Designing a minibinder against a Phyllobacteriaceae NUDIX hydrolase

The target is a NUDIX hydrolase from Phyllobacteriaceae: MTAGLASQTVAEASYRAEYAALPWRMSGEGTMEVLLIRQRQEKRWTVPSGPRSGTRTEFRAAERAAFQHAGVTGRLAPAPVGRFLTTLTLADGRKDSCEVTVFGLHVWGTLVNWPDETKVLRRWMPLSEARALAADSGLAELLASVMSGATVQDPDEPLRVIPARDDRRLSGSAPLAGTAGIGPC

The starting minibinder: MSKKLKPLPYPGIEINGKEYPLWEYDDRYYIQLSDNEFLVKMENGELREATPEEIEELKKAIKQ

Predicted structure:
Amino acid sequence: MTAGLASQTVAEASYRAEYAALPWRMSGEGTMEVLLIRQRQEKRWTVPSGPRSGTRTEFRAAERAAFQHAGVTGRLAPAPVGRFLTTLTLADGRKDSCEVTVFGLHVWGTLVNWPDETKVLRRWMPLSEARALAADSGLAELLASVMSGATVQDPDEPLRVIPARDDRRLSGSAPLAGTAGIGPC
Amino acid sequence: MSKKLKPLPYPGIEINGKEYPLWEYDDRYYIQLSDNEFLVKMENGELREATPEEIEELKKAIKQ
């Protein structure tokens, strides 16, 4: 008969789940830059993240976090670049564990004024600097993995526009000036 | 759900060095290219053309 060790039943950890964008672009010098954010009164540089809300998808959560917190948007990669664990400070001051799933966001749009601009700083920086500044060791590790195997889209590739929602209409719209479709991959 | 908030303007979104008006309406983002030409930002960040019906509704809501 096996006396069960009084192992703490680790209730299956139910991490809070957040979804983040790692905003990236190619600089005019041809190097990859990423955008990190910081609350103005804090020193922690991180990625814009947020929870899923209602029926919205993981992609919507990441996209909205980038928009709301960092004032950027673009095309999200379909697969995460990685995940990391962090600690959230809840409204009541308690701390909770959070798993952050990170999607690469190839930025094609930047807001001049964005919802959180009075509370949040944003900064484009080279990947190496971002890794050095990252507040969470898991984020720093994720950025290091991007440095060694980063997926980079050609910055000259036109932004693709999908035709209006008549499923039966022939697709034939010419790309618009300043916006154009991305070729198939 | 049956009652929609007024369109919320943002001063602009810069795309490829050009700045366009941006509207948030009915849980969507619209980028205004001209009086009658809008793009809708989709969930994954891709863009599609707004339909004539969406444009009409947005313009009507802006006037209110």

All structures and binding effects described here are computed predictions, and none has been measured.

What happens when the binder's asparagine 16 becomes arginine and asparagine 44 becomes serine, both in loops? Predicted affinity rises, and this design becomes the baseline. Asn16 hardly reached target Trp108, whereas the longer, positive arginine forms a salt bridge with target Glu157 and rests against Leu159. Ser44 keeps the backbone hydrogen bond to target Leu76. Arginine's reach is a plausible explanation, though this step cannot separate the replacements.

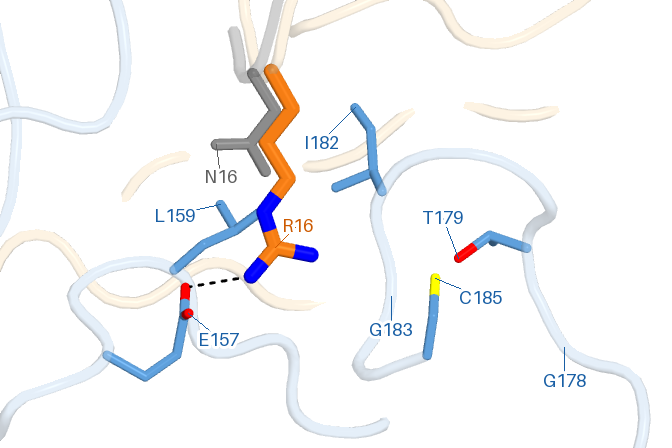
Asparagine 16 to arginine near target Glu157 and Leu159, with the old side chain gray, the new one orange and target residues blue. The close-ups each come from a single predicted structure, whose polar contacts are dashed; the description keeps to bonds found in a majority of the models.

How about glycine 12 to arginine in a loop, with lysine 41 to leucine on a strand? Computed binding goes down sharply, and no reliable pose emerges. Gly12 made a backbone hydrogen bond to target Val112, where a long side chain may not fit. Leucine cannot reproduce Lys41's salt bridge to target Glu63 or its hydrogen bond to Thr73.

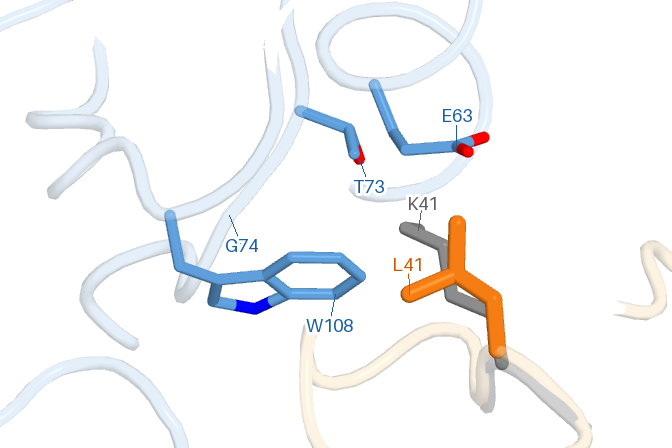
Lysine 41 to leucine, overlaid on the baseline pose, with target Glu63, Thr73 and Trp108.

What comes of changing loop aspartate 27 to isoleucine and strand leucine 47 to phenylalanine? The pair is predicted to impair binding severely, leaving the binder's placement uncertain. Asp27 paired with target Arg56 and Arg60, which an uncharged side chain cannot do. Leu47 nestled against target Trp108, Leu159 and Val161, where a rigid ring may be too bulky.

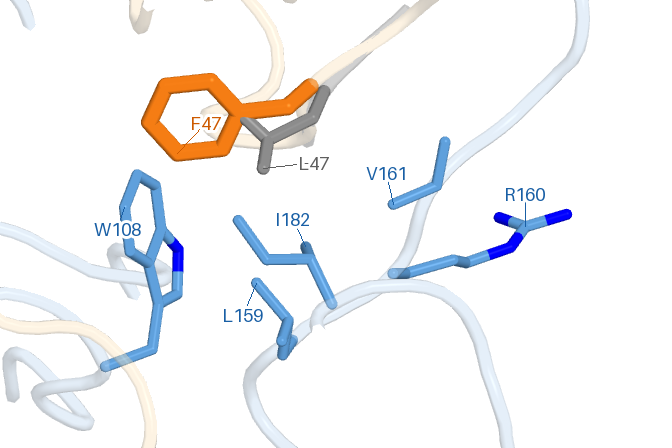
Leucine 47 to phenylalanine, overlaid on the baseline pose, with target Trp108, Leu159 and Val161.

And tyrosine 29 to phenylalanine with glutamate 49 to aspartate, both on strands? Predicted affinity falls steeply. Phe29 still touches target Phe67 but lacks the hydroxyl for a hydrogen bond to Arg64. The shorter Asp49 loses contact with target Ala164, and the binder shifts. Either replacement could be responsible.

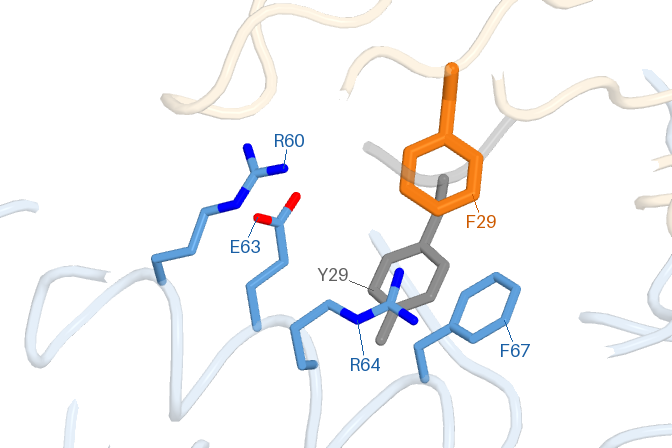
Tyrosine 29 to phenylalanine beside target Arg64 and Phe67.

What if glycine 45 becomes asparagine and glutamate 49 becomes arginine, along the same strand? Computed binding goes down. Gly45's backbone hydrogen-bonded to target Trp108, while Asn45 instead touches Arg75 and bonds to the Leu76 backbone. Arg49 lies against target Pro163 rather than Ala164. The pose moves and binder Ser44 loses its bond to Leu76, suggesting that the new contacts displace existing ones.

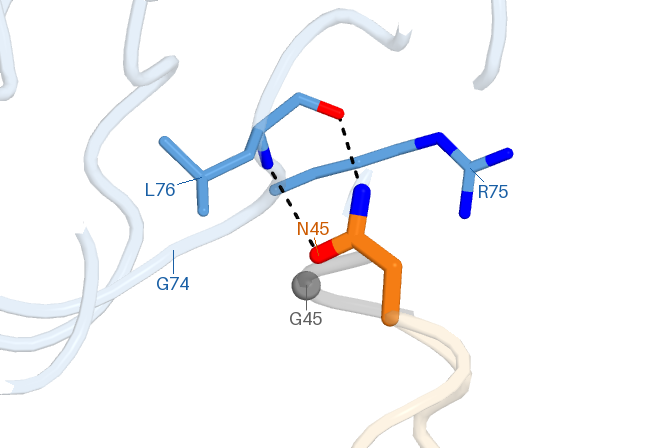
Glycine 45 to asparagine near target Arg75 and Leu76, with the old binder overlaid on the new pose.

How does the binder fare with leucine 22 to alanine and leucine 47 to glutamine, both on strands? This step is predicted to diminish binding greatly, and the model finds no convincing arrangement. Alanine probably falls short of target Phe67, which Leu22 touched, while glutamine brings a polar amide to the greasy patch around target Trp108.

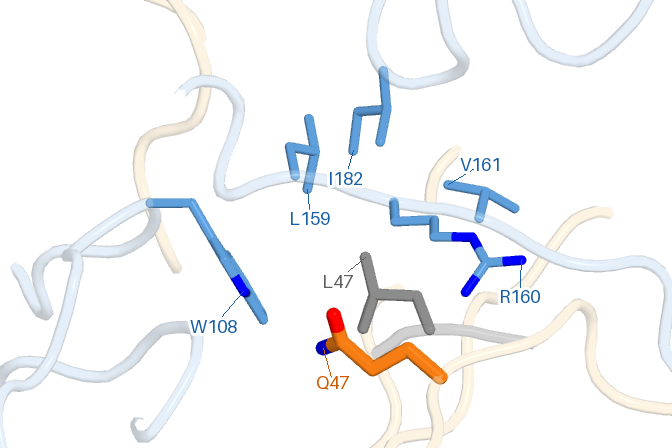
Leucine 47 to glutamine, overlaid on the baseline pose, with target Trp108, Leu159 and Val161.

What do the neighboring strand replacements glycine 45 to leucine and glutamate 46 to tyrosine do? Predicted affinity falls a long way, with no dependable pose. Leucine may crowd the spot where Gly45's backbone meets target Trp108. Tyrosine removes the charge that let Glu46, lying against target Arg75, form a salt bridge with Arg160.

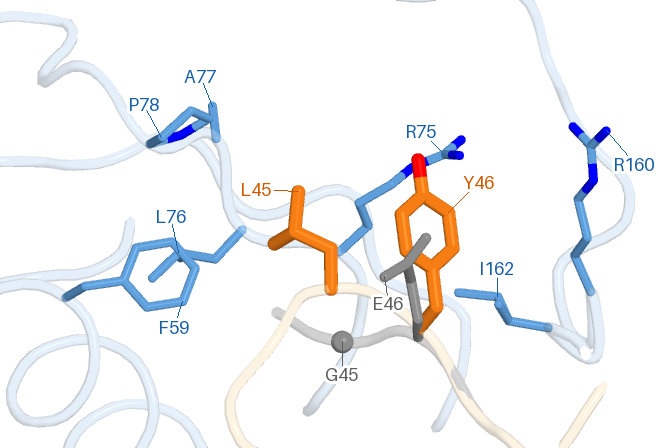
Glycine 45 to leucine and glutamate 46 to tyrosine near target Arg75, Leu76 and Arg160.

What follows from isoleucine 15 to valine on a strand and glutamate 43 to methionine in a loop? Computed binding drops heavily. The smaller valine keeps target Trp108 but gives up Leu159 and Ile182. Methionine loses Glu43's hydrogen bond to target Thr57 and finds no lasting partner. Thinner packing and the lost polar contact may both matter.

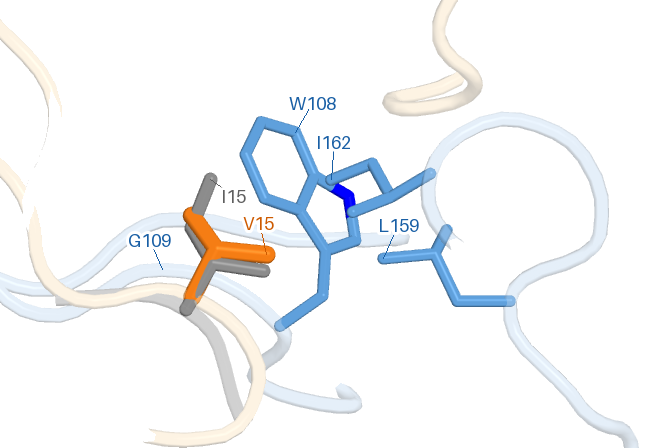
Isoleucine 15 to valine near target Trp108 and Leu159, with the old binder overlaid on the new pose.

What about tyrosine 29 to leucine on its strand, with proline 52 to lysine in the helix? The pair is predicted to improve binding and becomes the new baseline. Leucine keeps contact with target Phe67 without bonding to Arg64, so that hydrogen bond appears dispensable. Binder Tyr10 and Leu22 now also reach target Leu111, though the hydrogen bonds to Thr57 and Thr73 disappear. Neither residue at position 52 steadily touches the target. Snugger hydrophobic packing may explain the gain, but lysine could act indirectly, since it suits a helix better than proline generally does.

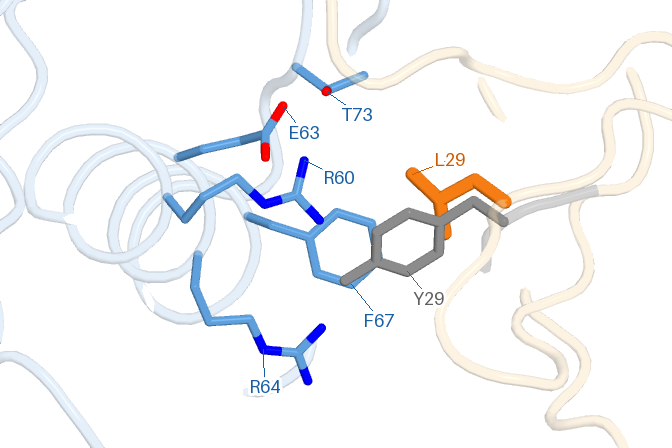
Tyrosine 29 to leucine beside target Arg64 and Phe67.

Where do loop glutamate 43 to aspartate and strand glutamate 49 to glutamine lead? Predicted affinity is essentially unchanged, so the baseline stays. Asp43 gains a salt bridge to target Arg60, which glutamate only grazed. Gln49 largely lets go of target Ile162, Pro163 and Ala164. The gain and loss may cancel.

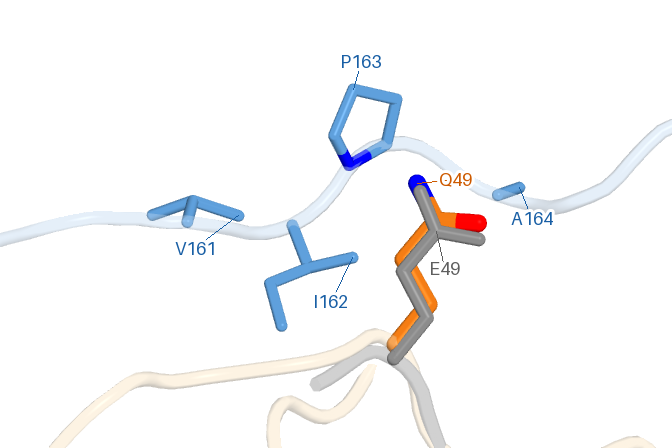
Glutamate 49 to glutamine beside target Ile162, Pro163 and Ala164.

What is the effect of leucine 39 to alanine and leucine 47 to methionine, on adjacent strands? Computed binding goes down. Alanine only brushes target Val161, which Leu39 rested on. Methionine still meets target Trp108 and adds Val161, but loses Leu159 and the backbone hydrogen bond to Ile162 as the pose shifts. Staying hydrophobic is apparently not enough for this pair.

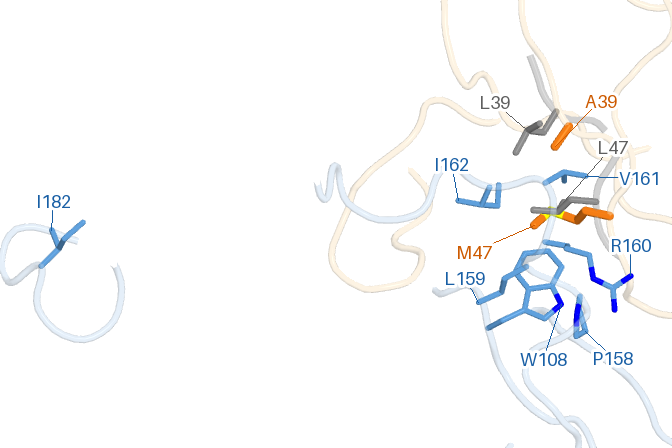
Leucine 47 to methionine and leucine 39 to alanine near target Trp108, Leu159, Val161 and Ile162.

What happens with isoleucine 13 to valine and leucine 29 to alanine, both on strands? Together they are predicted to impair binding badly. Val13 retains target Gly109 and Leu111 but loses Thr110, and Ala29 no longer reaches Phe67. New contacts with target Leu176 elsewhere do not seem to compensate for the smaller side chains.

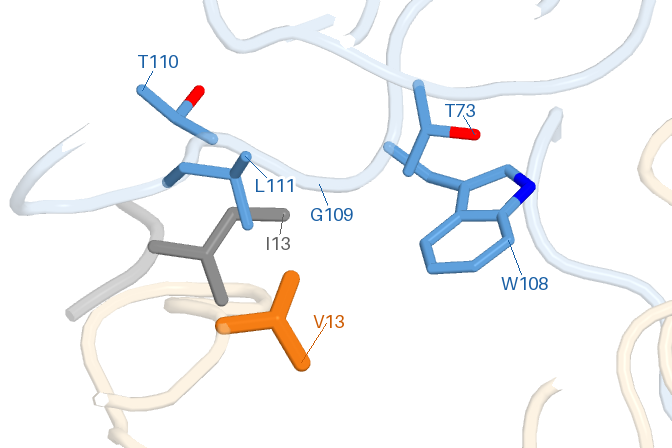
Isoleucine 13 to valine beside target Gly109, Thr110 and Leu111.

How do the strand replacements leucine 22 to methionine and glutamate 46 to tyrosine turn out? Predicted affinity falls sharply. Met22 preserves the contacts with target Phe67 and Leu111. Tyr46 trades the salt bridge with target Arg160 for packing and a hydrogen bond with Arg75, and the binder moves. Both designs with Tyr46 fare poorly, hinting that the negative charge matters, although each carries another replacement.

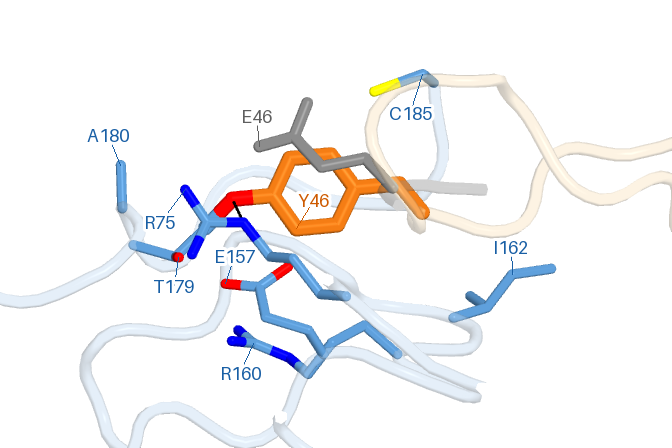
Glutamate 46 to tyrosine near target Arg75 and Arg160.

What if strand residues glutamate 14 and glutamate 49 become isoleucine and glutamine, respectively? Computed binding holds about level, and the baseline is kept. Ile14 maintains the backbone hydrogen bond to target Thr110 and adds contact with Val112. This time Gln49 keeps the hydrogen bonds to target Ile162 and Ala164. Because these bonds involve backbone atoms, neither position seems to need its charge.

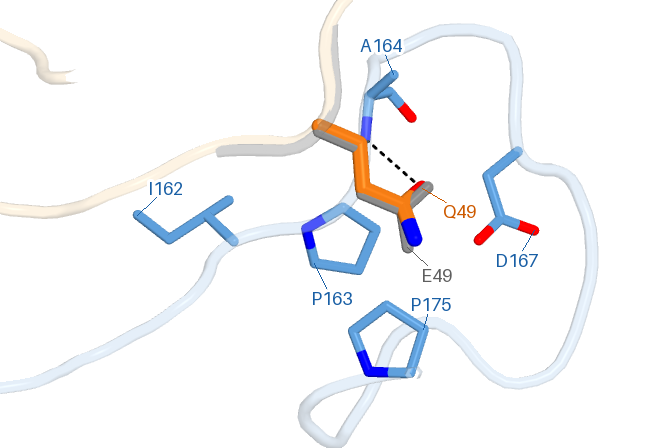
Glutamate 49 to glutamine near target Ile162 and Ala164, with the old binder overlaid on the new pose.

And loop arginine 16 to proline with strand lysine 41 to valine? The step is predicted to diminish binding drastically, and no trustworthy pose remains. Arg16 lay along target Pro158, Leu159 and Cys185, while proline is short and constrains the backbone. Valine removes a positive charge near target Arg60, but also forfeits Lys41's salt bridge to Glu63 and probably its reach to Thr73 and Trp108.

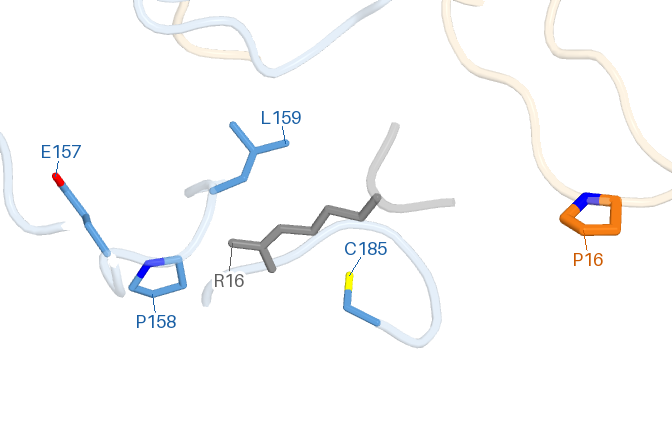
Arginine 16 to proline, overlaid on the baseline pose, with target Pro158, Leu159 and Cys185.

The best design overall combines asparagine 16 to arginine, asparagine 44 to serine, tyrosine 29 to leucine and proline 52 to lysine. Its predicted binding is far better than the starting design's, and its interface is modelled with confidence.

The final sequence: MSKKLKPLPYPGIEIRGKEYPLWEYDDRLYIQLSDNEFLVKMESGELREATKEEIEELKKAIKQ

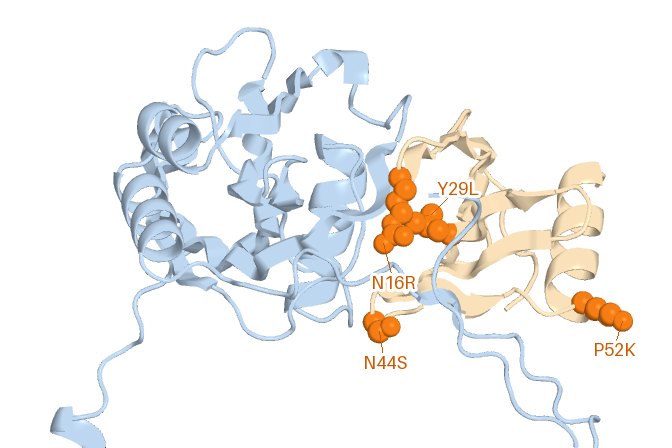
The final complex, with the target pale blue, the binder pale orange and side chains that differ from the start shown as orange spheres.

For this target, the predictions favor backbone pairing at two sites: binder positions 12 and 14 with target Val112 and Thr110, and binder positions 47 and 49 with target Ile162. Around these they favor full-sized hydrophobic side chains. On the binder, Tyr10, Leu22 and Leu29 cover target Phe67, Ile13 meets target Leu111, Ile15, Ile31 and Leu47 gather at target Trp108, and Leu39 rests on target Val161.

The favored binder also has a long arginine at 16 beside target Leu159, lysine at 41 for target Glu63, and glutamates at 24 and 46 for target Arg64 and Arg160. Binder positions 14 and 49 tolerate some uncharged side chains. Since replacements came in pairs, individual effects remain inferences, but the predictions argue against enlarging the binder's Gly12 or Gly45, shrinking its hydrophobic contacts, replacing Leu47, or removing the charges at 27, 41 and 46.